# A helical minibinder against a Comamonadaceae TPR repeat protein

A tryptophan, with its broad indole ring, marks one end of the binding site on this TPR repeat protein from Comamonadaceae. The binder is a helical miniprotein of 66 residues. Every structure and every verdict on binding here is computed, not measured.

Target sequence: MYSTIRQRTLLGCAALITGFVIWSAQGAAPNTLIALGDQQWAAGQLELAQKTFEHAVKAEPRSVDAHMKLAGLQLSRQEFKACIETYQRAIGLDANNARAWLGLGFAYLHTGQNDLSLAALDEAIRIDPGNQEKLAPVLAKLGTP

Starting binder: MSSTPEGREERAARKFLLRRRFRPFIFKVLKKQHPDREPRFKSEEEWEEFLREFTEDILDVMEDLV

The predicted pose of the binder on its target:
């Protein structure tokens, strides 16, 4: 496009559409690794996806998005100890990440830490009140003796 | 967040994989945490239906994490 005249023309011109793809593959190592990990995950290659997301976190330790991807995969693989740690690191990077609090809450739920689960889920609702409608059935059942 | 058709298809696949792997696990966790049928349920069948509903409620929210 216009600012692509010299540099991006060589690489991205033949591929304004593929330049979008090439940009994703080229310039954003954590984003590129995240996209690869997502593809591996969707293909059911869970072990491979986890290694890819671990590399993404290692390459960019302050990336909230990389931590969230790793934590979500760890949760899906039922690796709750690691999952809790990774969500806690994501929260340490951005305490206003409602999805990280949500993930932490479910990790605590599956390990039987119901008080910690309720606290984390309440924080997810405090940050993003839209979570309340989806969580209401869970909270009702979780709090019922 | 990806809103492309490809991104939506990938996310849908991850949600399907989560639900398939996790549904039996959540049910087992809930049965372990609640080993005895609560008195308000008149049969084991009614109690297990409650636990299956709880399982689905949990899955419905958890799928947003993938």
């Amino acid at each position: 496009m216009y600012s692509t005249i010299r540099q991006r023309t060589l690489l991205g011109c033949a591929a304004l559409i593929t330049g979008f793809v090439i940009w994703s593959a080229q310039g954003a190592a954590p984003n590129t690794l995240i996209a690869l990990g997502d593809q591996q995950w969707a293909a059911g290659q869970l072990e491979l996806a986890q290694k890819t997301f671990e590399h993404a976190v290692k390459a960019e330790p302050r990336s909230v998005d990389a931590h969230m991807k790793l934590a979500g995969l760890q949760l899906s693989r039922q690796e709750f100890k690691a999952c809790i740690e990774t969500y806690q690191r994501a929260i340490g990077l951005d305490a206003n990440n409602a999805r990280a609090w949500l993930g932490l809450g479910f990790a605590y739920l599956h390990t039987g830490q119901n008080d910690l689960s309720l606290a984390a889920l309440d924080e997810a609702i405090r940050i993003d009140p839209g979570n309340q409608e989806k969580l209401a059935p869970v909270l009702a059942k979780l709090g019922t003796p | 967040m990806s809103s492309t058709p490809e991104g939506r298809e990938e996310r849908a696949a991850r949600k399907f994989l989560l639900r398939r792997r996790f549904r039996p696990f959540i049910f087992k966790v809930l049965k372990k945490q609640h080993p005895d049928r609560e008195p308000r349920f008149k049969s084991e069948e009614e109690w297990e239906e409650f636990l299956r509903e709880f399982t689905e409620d949990i899955l419905d929210v958890m799928e947003d994490l993938v």

The binder's first helix runs past target W41, Q78 and H110, while its third lies along target L102, F106 and V138. Each variant is built on the current lead, initially the starting binder, and compared with it. Swaps always name binder residues.

## E10N + R14Y + F54V

Binder E10 touches target Q39 and A42, R14 forms a salt bridge with target D38 beside W41, and F54 covers target V138, K141 and L142. The predicted effect is strongly negative. No reliable complex emerges, perhaps because a charge pair and hydrophobic bulk disappear together.

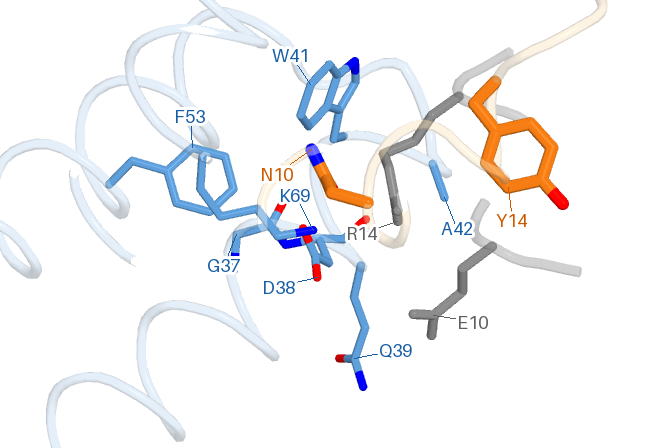
R14Y + E10N laid onto the earlier pose near target D38, W41 and A42, with old side chains gray, new ones orange and target residues blue. Throughout, dashed lines are the polar contacts of just the one model drawn; the description keeps to bonds found in a majority of the models.

## L17S + I58F

Binder L17 grazes target W41, A42 and G44, while I58 sits against target F106, L109 and V138. This variant ranks far worse and cannot be placed with confidence. A rigid ring may fit poorly at 58, though the serine could also contribute.

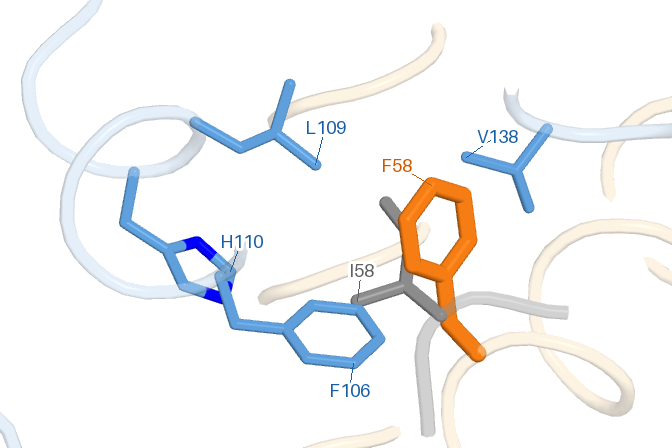
I58F beside target F106, L109 and V138.

## E9A + E10Q + F54L

Binder E9 has no lasting partner, E10 meets target Q39 and A42, and F54 reaches target V138, K141 and L142. The variant comes out ahead in the prediction and becomes the current lead. Q10 keeps target A42, and L54 keeps target V138 and K141. Leucine apparently suffices there, but shrinking contacts do not explain the gain.

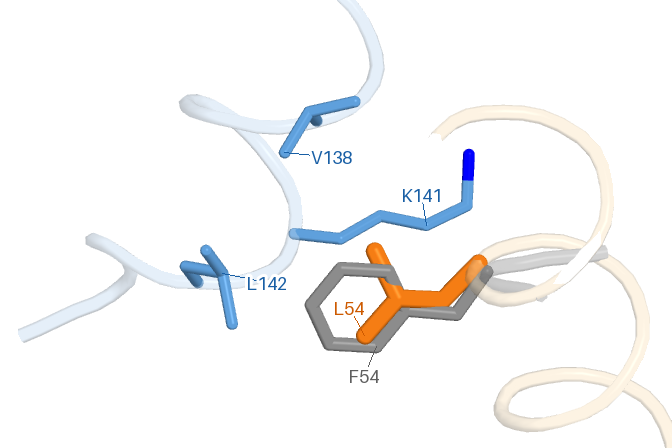
F54L beside target V138, K141 and L142.

## F25Q + L54W

Binder F25 rests on target Q78, F80 and H110, and L54 on target V138 and K141. The pair ranks much worse. Q25 retains only target Q78, W54 only target K141, and binder L18 leaves target S76. Losing nonpolar contact on both helices is the likely cost.

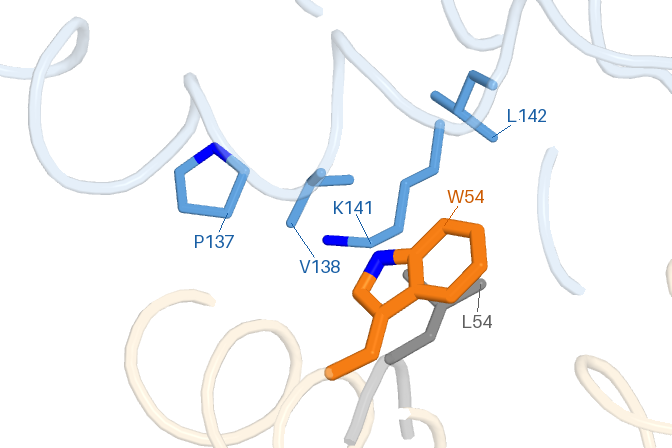
L54W among target P137, V138, K141 and L142.

## L17F + F25N + L54Q + L65E

Binder L17 skims target W41, F25 meets target F80 and its neighbours, L54 covers target V138, and L65 nestles against target R99, L102 and G103. The prediction puts this variant far behind, with no dependable binding geometry. Three hydrophobic side chains turn polar, and burying them would probably cost hydration.

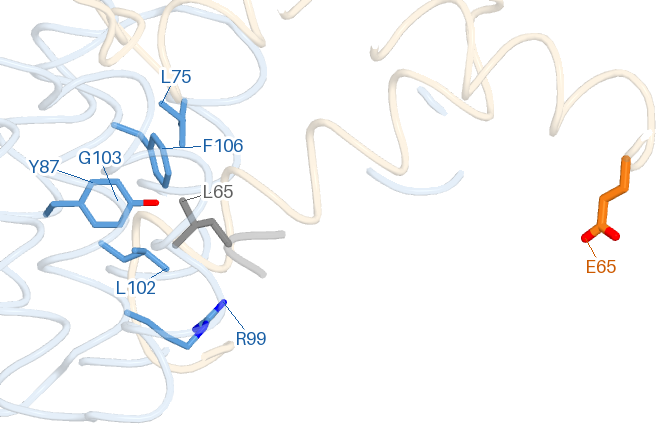
L65E laid onto the earlier pose near target R99, L102, G103 and F106.

## F25E + E53N + I58K

Binder F25 lies against target Q78, F80 and H110, E53 brushes target K141, and I58 contacts target F106, L109 and V138. The predicted effect is heavily negative, and the docking is uncertain. The new charges would face largely nonpolar surfaces, a plausible cause.

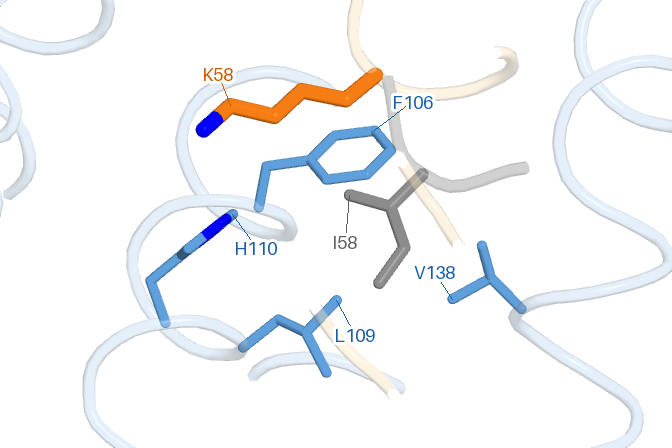
I58K beside target F106, L109 and V138.

## R21L + F22A

Binder R21 touches target L46 and has a backbone hydrogen bond with target Q78, while F22 spans target L75, S76, Q78, F80 and H110. The variant ranks better, and both swaps carry forward. L21 preserves the bond, A22 merely grazes target Q78, and binder L17 settles onto target W41 as R14 leaves target A42. The helix may seat differently, but the contacts offer no clear explanation.

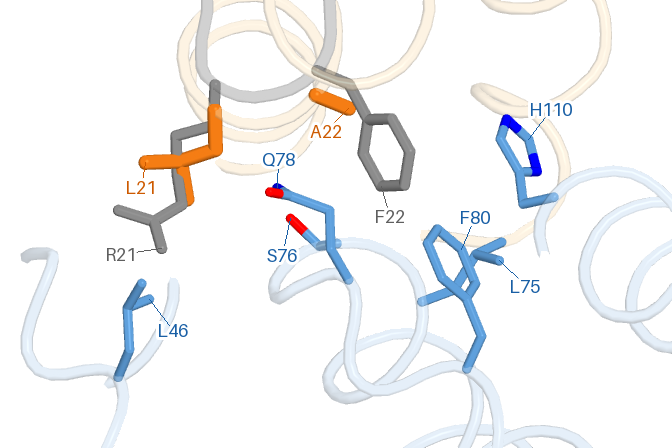
F22A + R21L near target L46, S76, Q78, F80 and H110.

## R14K + V29Y + I58V

Binder R14 pairs with target D38, V29 lightly touches target H110, and I58 meets target F106, L109 and V138. Together the swaps come out far behind in the prediction. K14 keeps the salt bridge and Y29 adds hydrogen bonds to the target backbone, but V58 loses target L109 and binder M62 loses target H110. Those bonds may not repay looser packing.

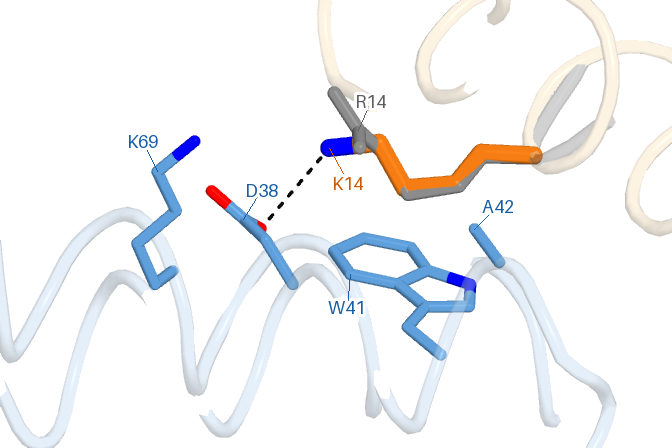
R14K beside target D38, W41, A42 and K69.

## L17F + L65I + V66H

Binder L17 and V66 both touch target W41, and L65 fits against target L75, R99, L102 and G103. This combination ranks far worse, yielding no trustworthy pose. New rings might crowd the tryptophan, or isoleucine's branch near the backbone might fit poorly at 65.

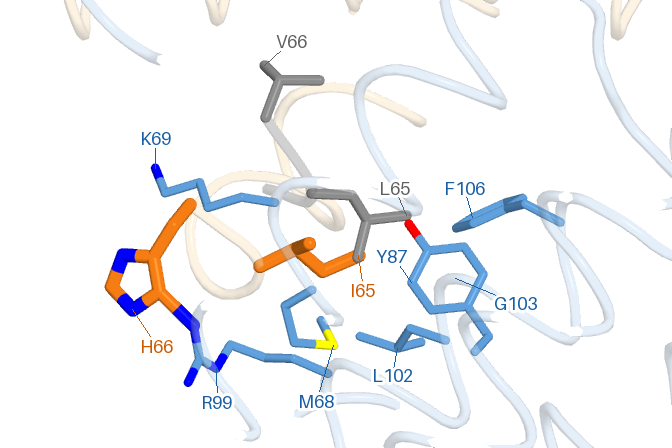
L65I + V66H near target K69, R99, L102 and F106.

## A22R + R40H + V61I

Binder A22 just reaches target Q78, R40 leans on target T144, and V61 sits among target L102, F106, K134 and L135. The predicted effect is sharply negative, leaving the binder's position unresolved. An extra carbon at 61 or a charge at 22 could be responsible.

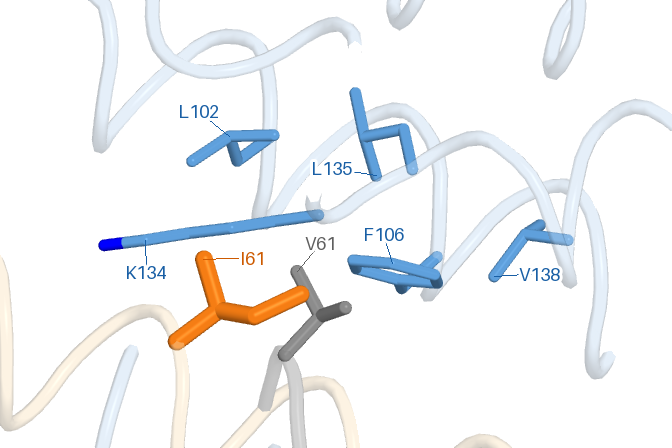
V61I among target L102, F106, K134 and L135.

## S3R + Q10E + F25V + E38A

Binder S3 has no steady partner, Q10 touches target A42, F25 target Q78 and F80, and E38 target P145. The variant comes out ahead in the prediction, and all four swaps enter the current lead. E10 regains target Q39, V25 keeps the ring's partners, and R3 and A38 make no lasting contact. Binder R37 now hydrogen-bonds to the backbone of target K141 and T144, which may outweigh contacts lost by binder R40 and M62.

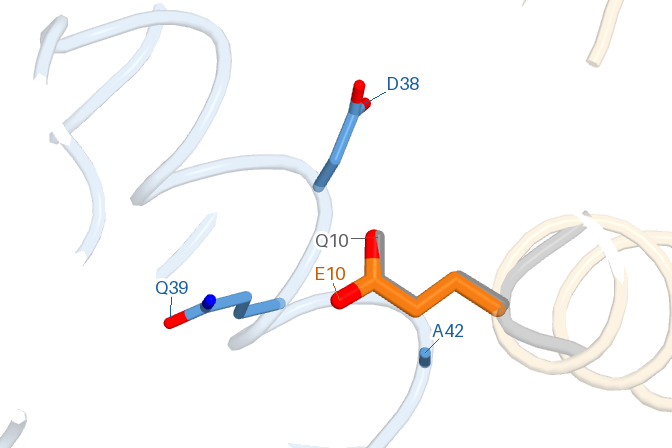
Q10E beside target D38, Q39 and A42.

## S2P + E10Q

Binder S2 makes no consistent contact, while E10 touches target Q39 and A42. The predicted effect is neutral, so the current lead stays. P2 finds no partner and Q10 keeps only target A42, suggesting that charge at 10 matters little.

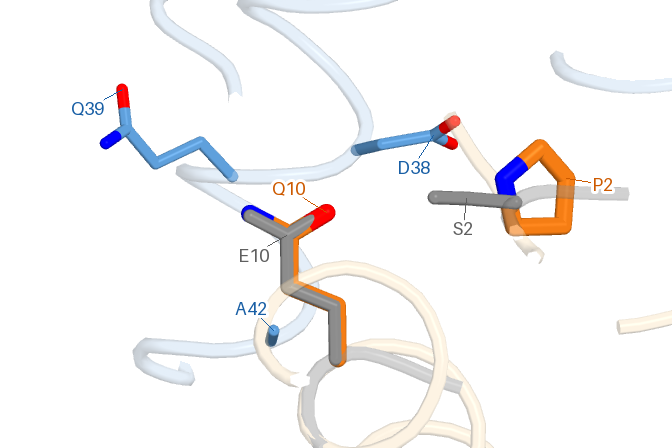
E10Q + S2P, with target D38, Q39 and A42.

## R14L + L17Q + V29Y

Binder R14 bridges to target D38, L17 rests on target W41, and V29 on target H110. The variant ranks much worse. L14 and Q17 still touch target W41 and Y29 adds target F80, but the salt bridge goes, as does the bond between binder L21 and target Q78. Lost charge pairing or a helix displaced by tyrosine could account for this.

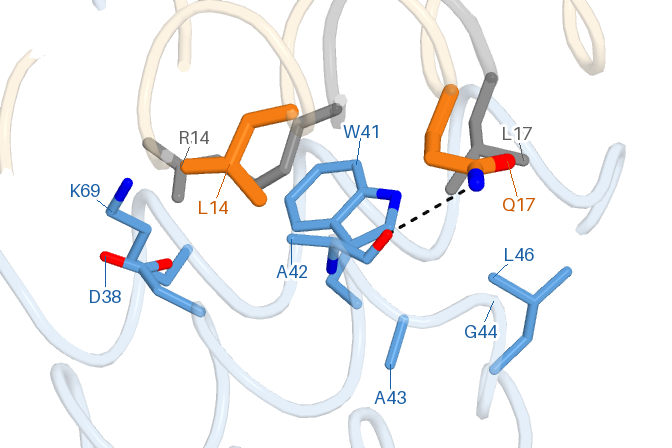
R14L + L17Q near target D38, W41 and A42.

## L21N + Q33I + D57N

Binder L21 has its backbone bond with target Q78, Q33 bonds to the backbone of target L109 and H110, and D57 pairs with target K141. The prediction leaves this variant far behind. N21 keeps its bond, but I33 has no polar side chain, N57 trades the salt bridge for a hydrogen bond, and binder R37 loses its backbone partners. Weaker polar anchoring probably outweighs scattered gains elsewhere.

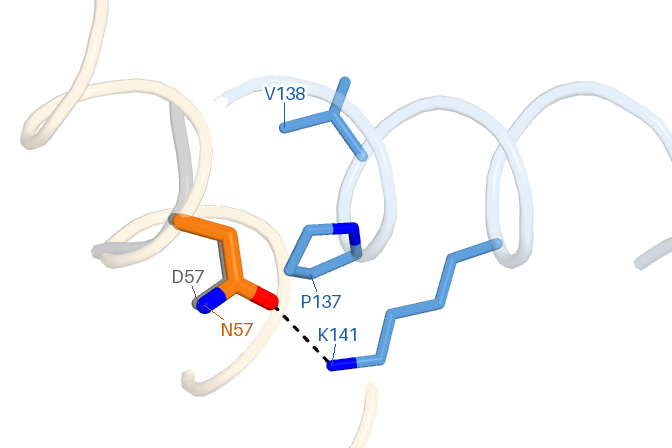
D57N beside target P137, V138 and K141.

## R14N + A22Y

Binder R14 engages target D38 and W41, while A22 skims target Q78. The predicted effect is strongly negative. N14 abandons target D38 for the backbone of A42, and Y22 bonds to the backbone of target L75. Binder L17, L18 and L21 lose their partners, suggesting a shifted first helix.

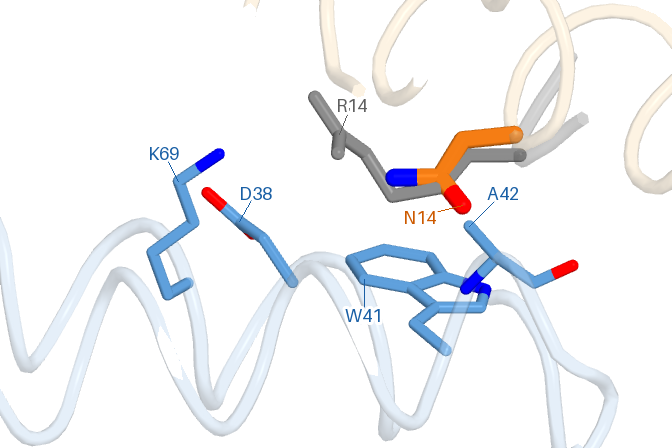
R14N beside target D38, W41, A42 and K69.

## A22M + K42P

Binder A22 only brushes target Q78, and K42, in a loop, has no regular partner. The variant ranks better and takes the lead. M22 reaches target S76, F80 and H110, while P42 makes no lasting contact. Binder V66 gains a backbone bond with target K69, and L65 leaves target L75. Flexible methionine plausibly fills the space more comfortably than a ring, although proline may help by stiffening the loop.

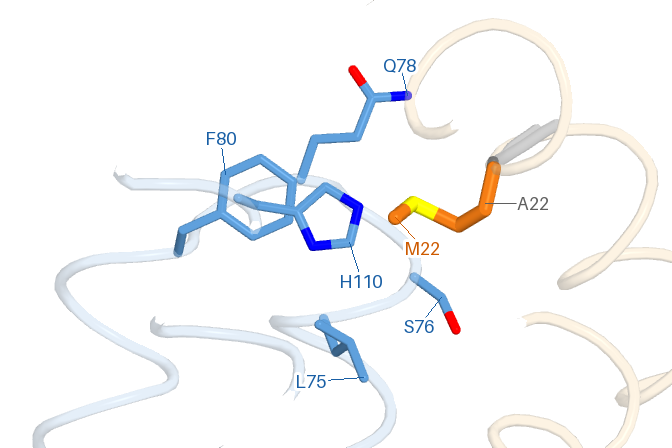
A22M among target S76, Q78, F80 and H110.

## The final design

This last variant is the best overall, ranking far better than the start with a confidently predicted interface. Its net changes are S3R + E9A + R21L + F22M + F25V + E38A + K42P + F54L.

Final binder: MSRTPEGRAERAARKFLLRRLMRPVIFKVLKKQHPDRAPRFPSEEEWEEFLRELTEDILDVMEDLV

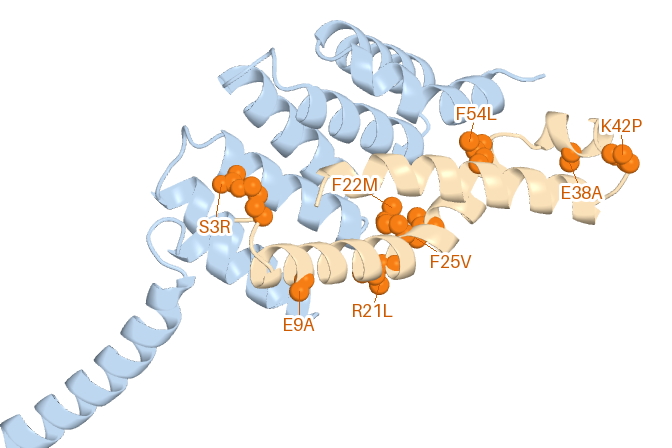
The final complex, with the target pale blue, the binder pale orange and side chains that differ from the start as orange spheres.

## What the target wants

Because the swaps come in groups, each preference is an inference. The predictions favor a closely fitted aliphatic face on the binder's third helix: L54 against target V138, I58, V61 and M62 around target F106, and L65 against target L102 and G103. Variants with charges at 58 or 65, or even small changes of shape at 58, 61 or 65, all fall behind.

On the first helix, they favor modest nonpolar side chains: L17 on target W41, M22 and V25 beside target F80, and V29 at target H110. Polar residues at 25 and tyrosine at 22 or 29 appear only in losing variants.

Around this core, they favor keeping binder D57 and D64 paired with target K141 and K134, and binder Q33 and R37 bonded to the target backbone. Arginine at 14 is also favored: every variant replacing it ranks far worse, although the final model shows it touching target D38 and W41 without a clear salt bridge. Extra bulk or hydrogen bonds are best avoided where they disturb the existing fit.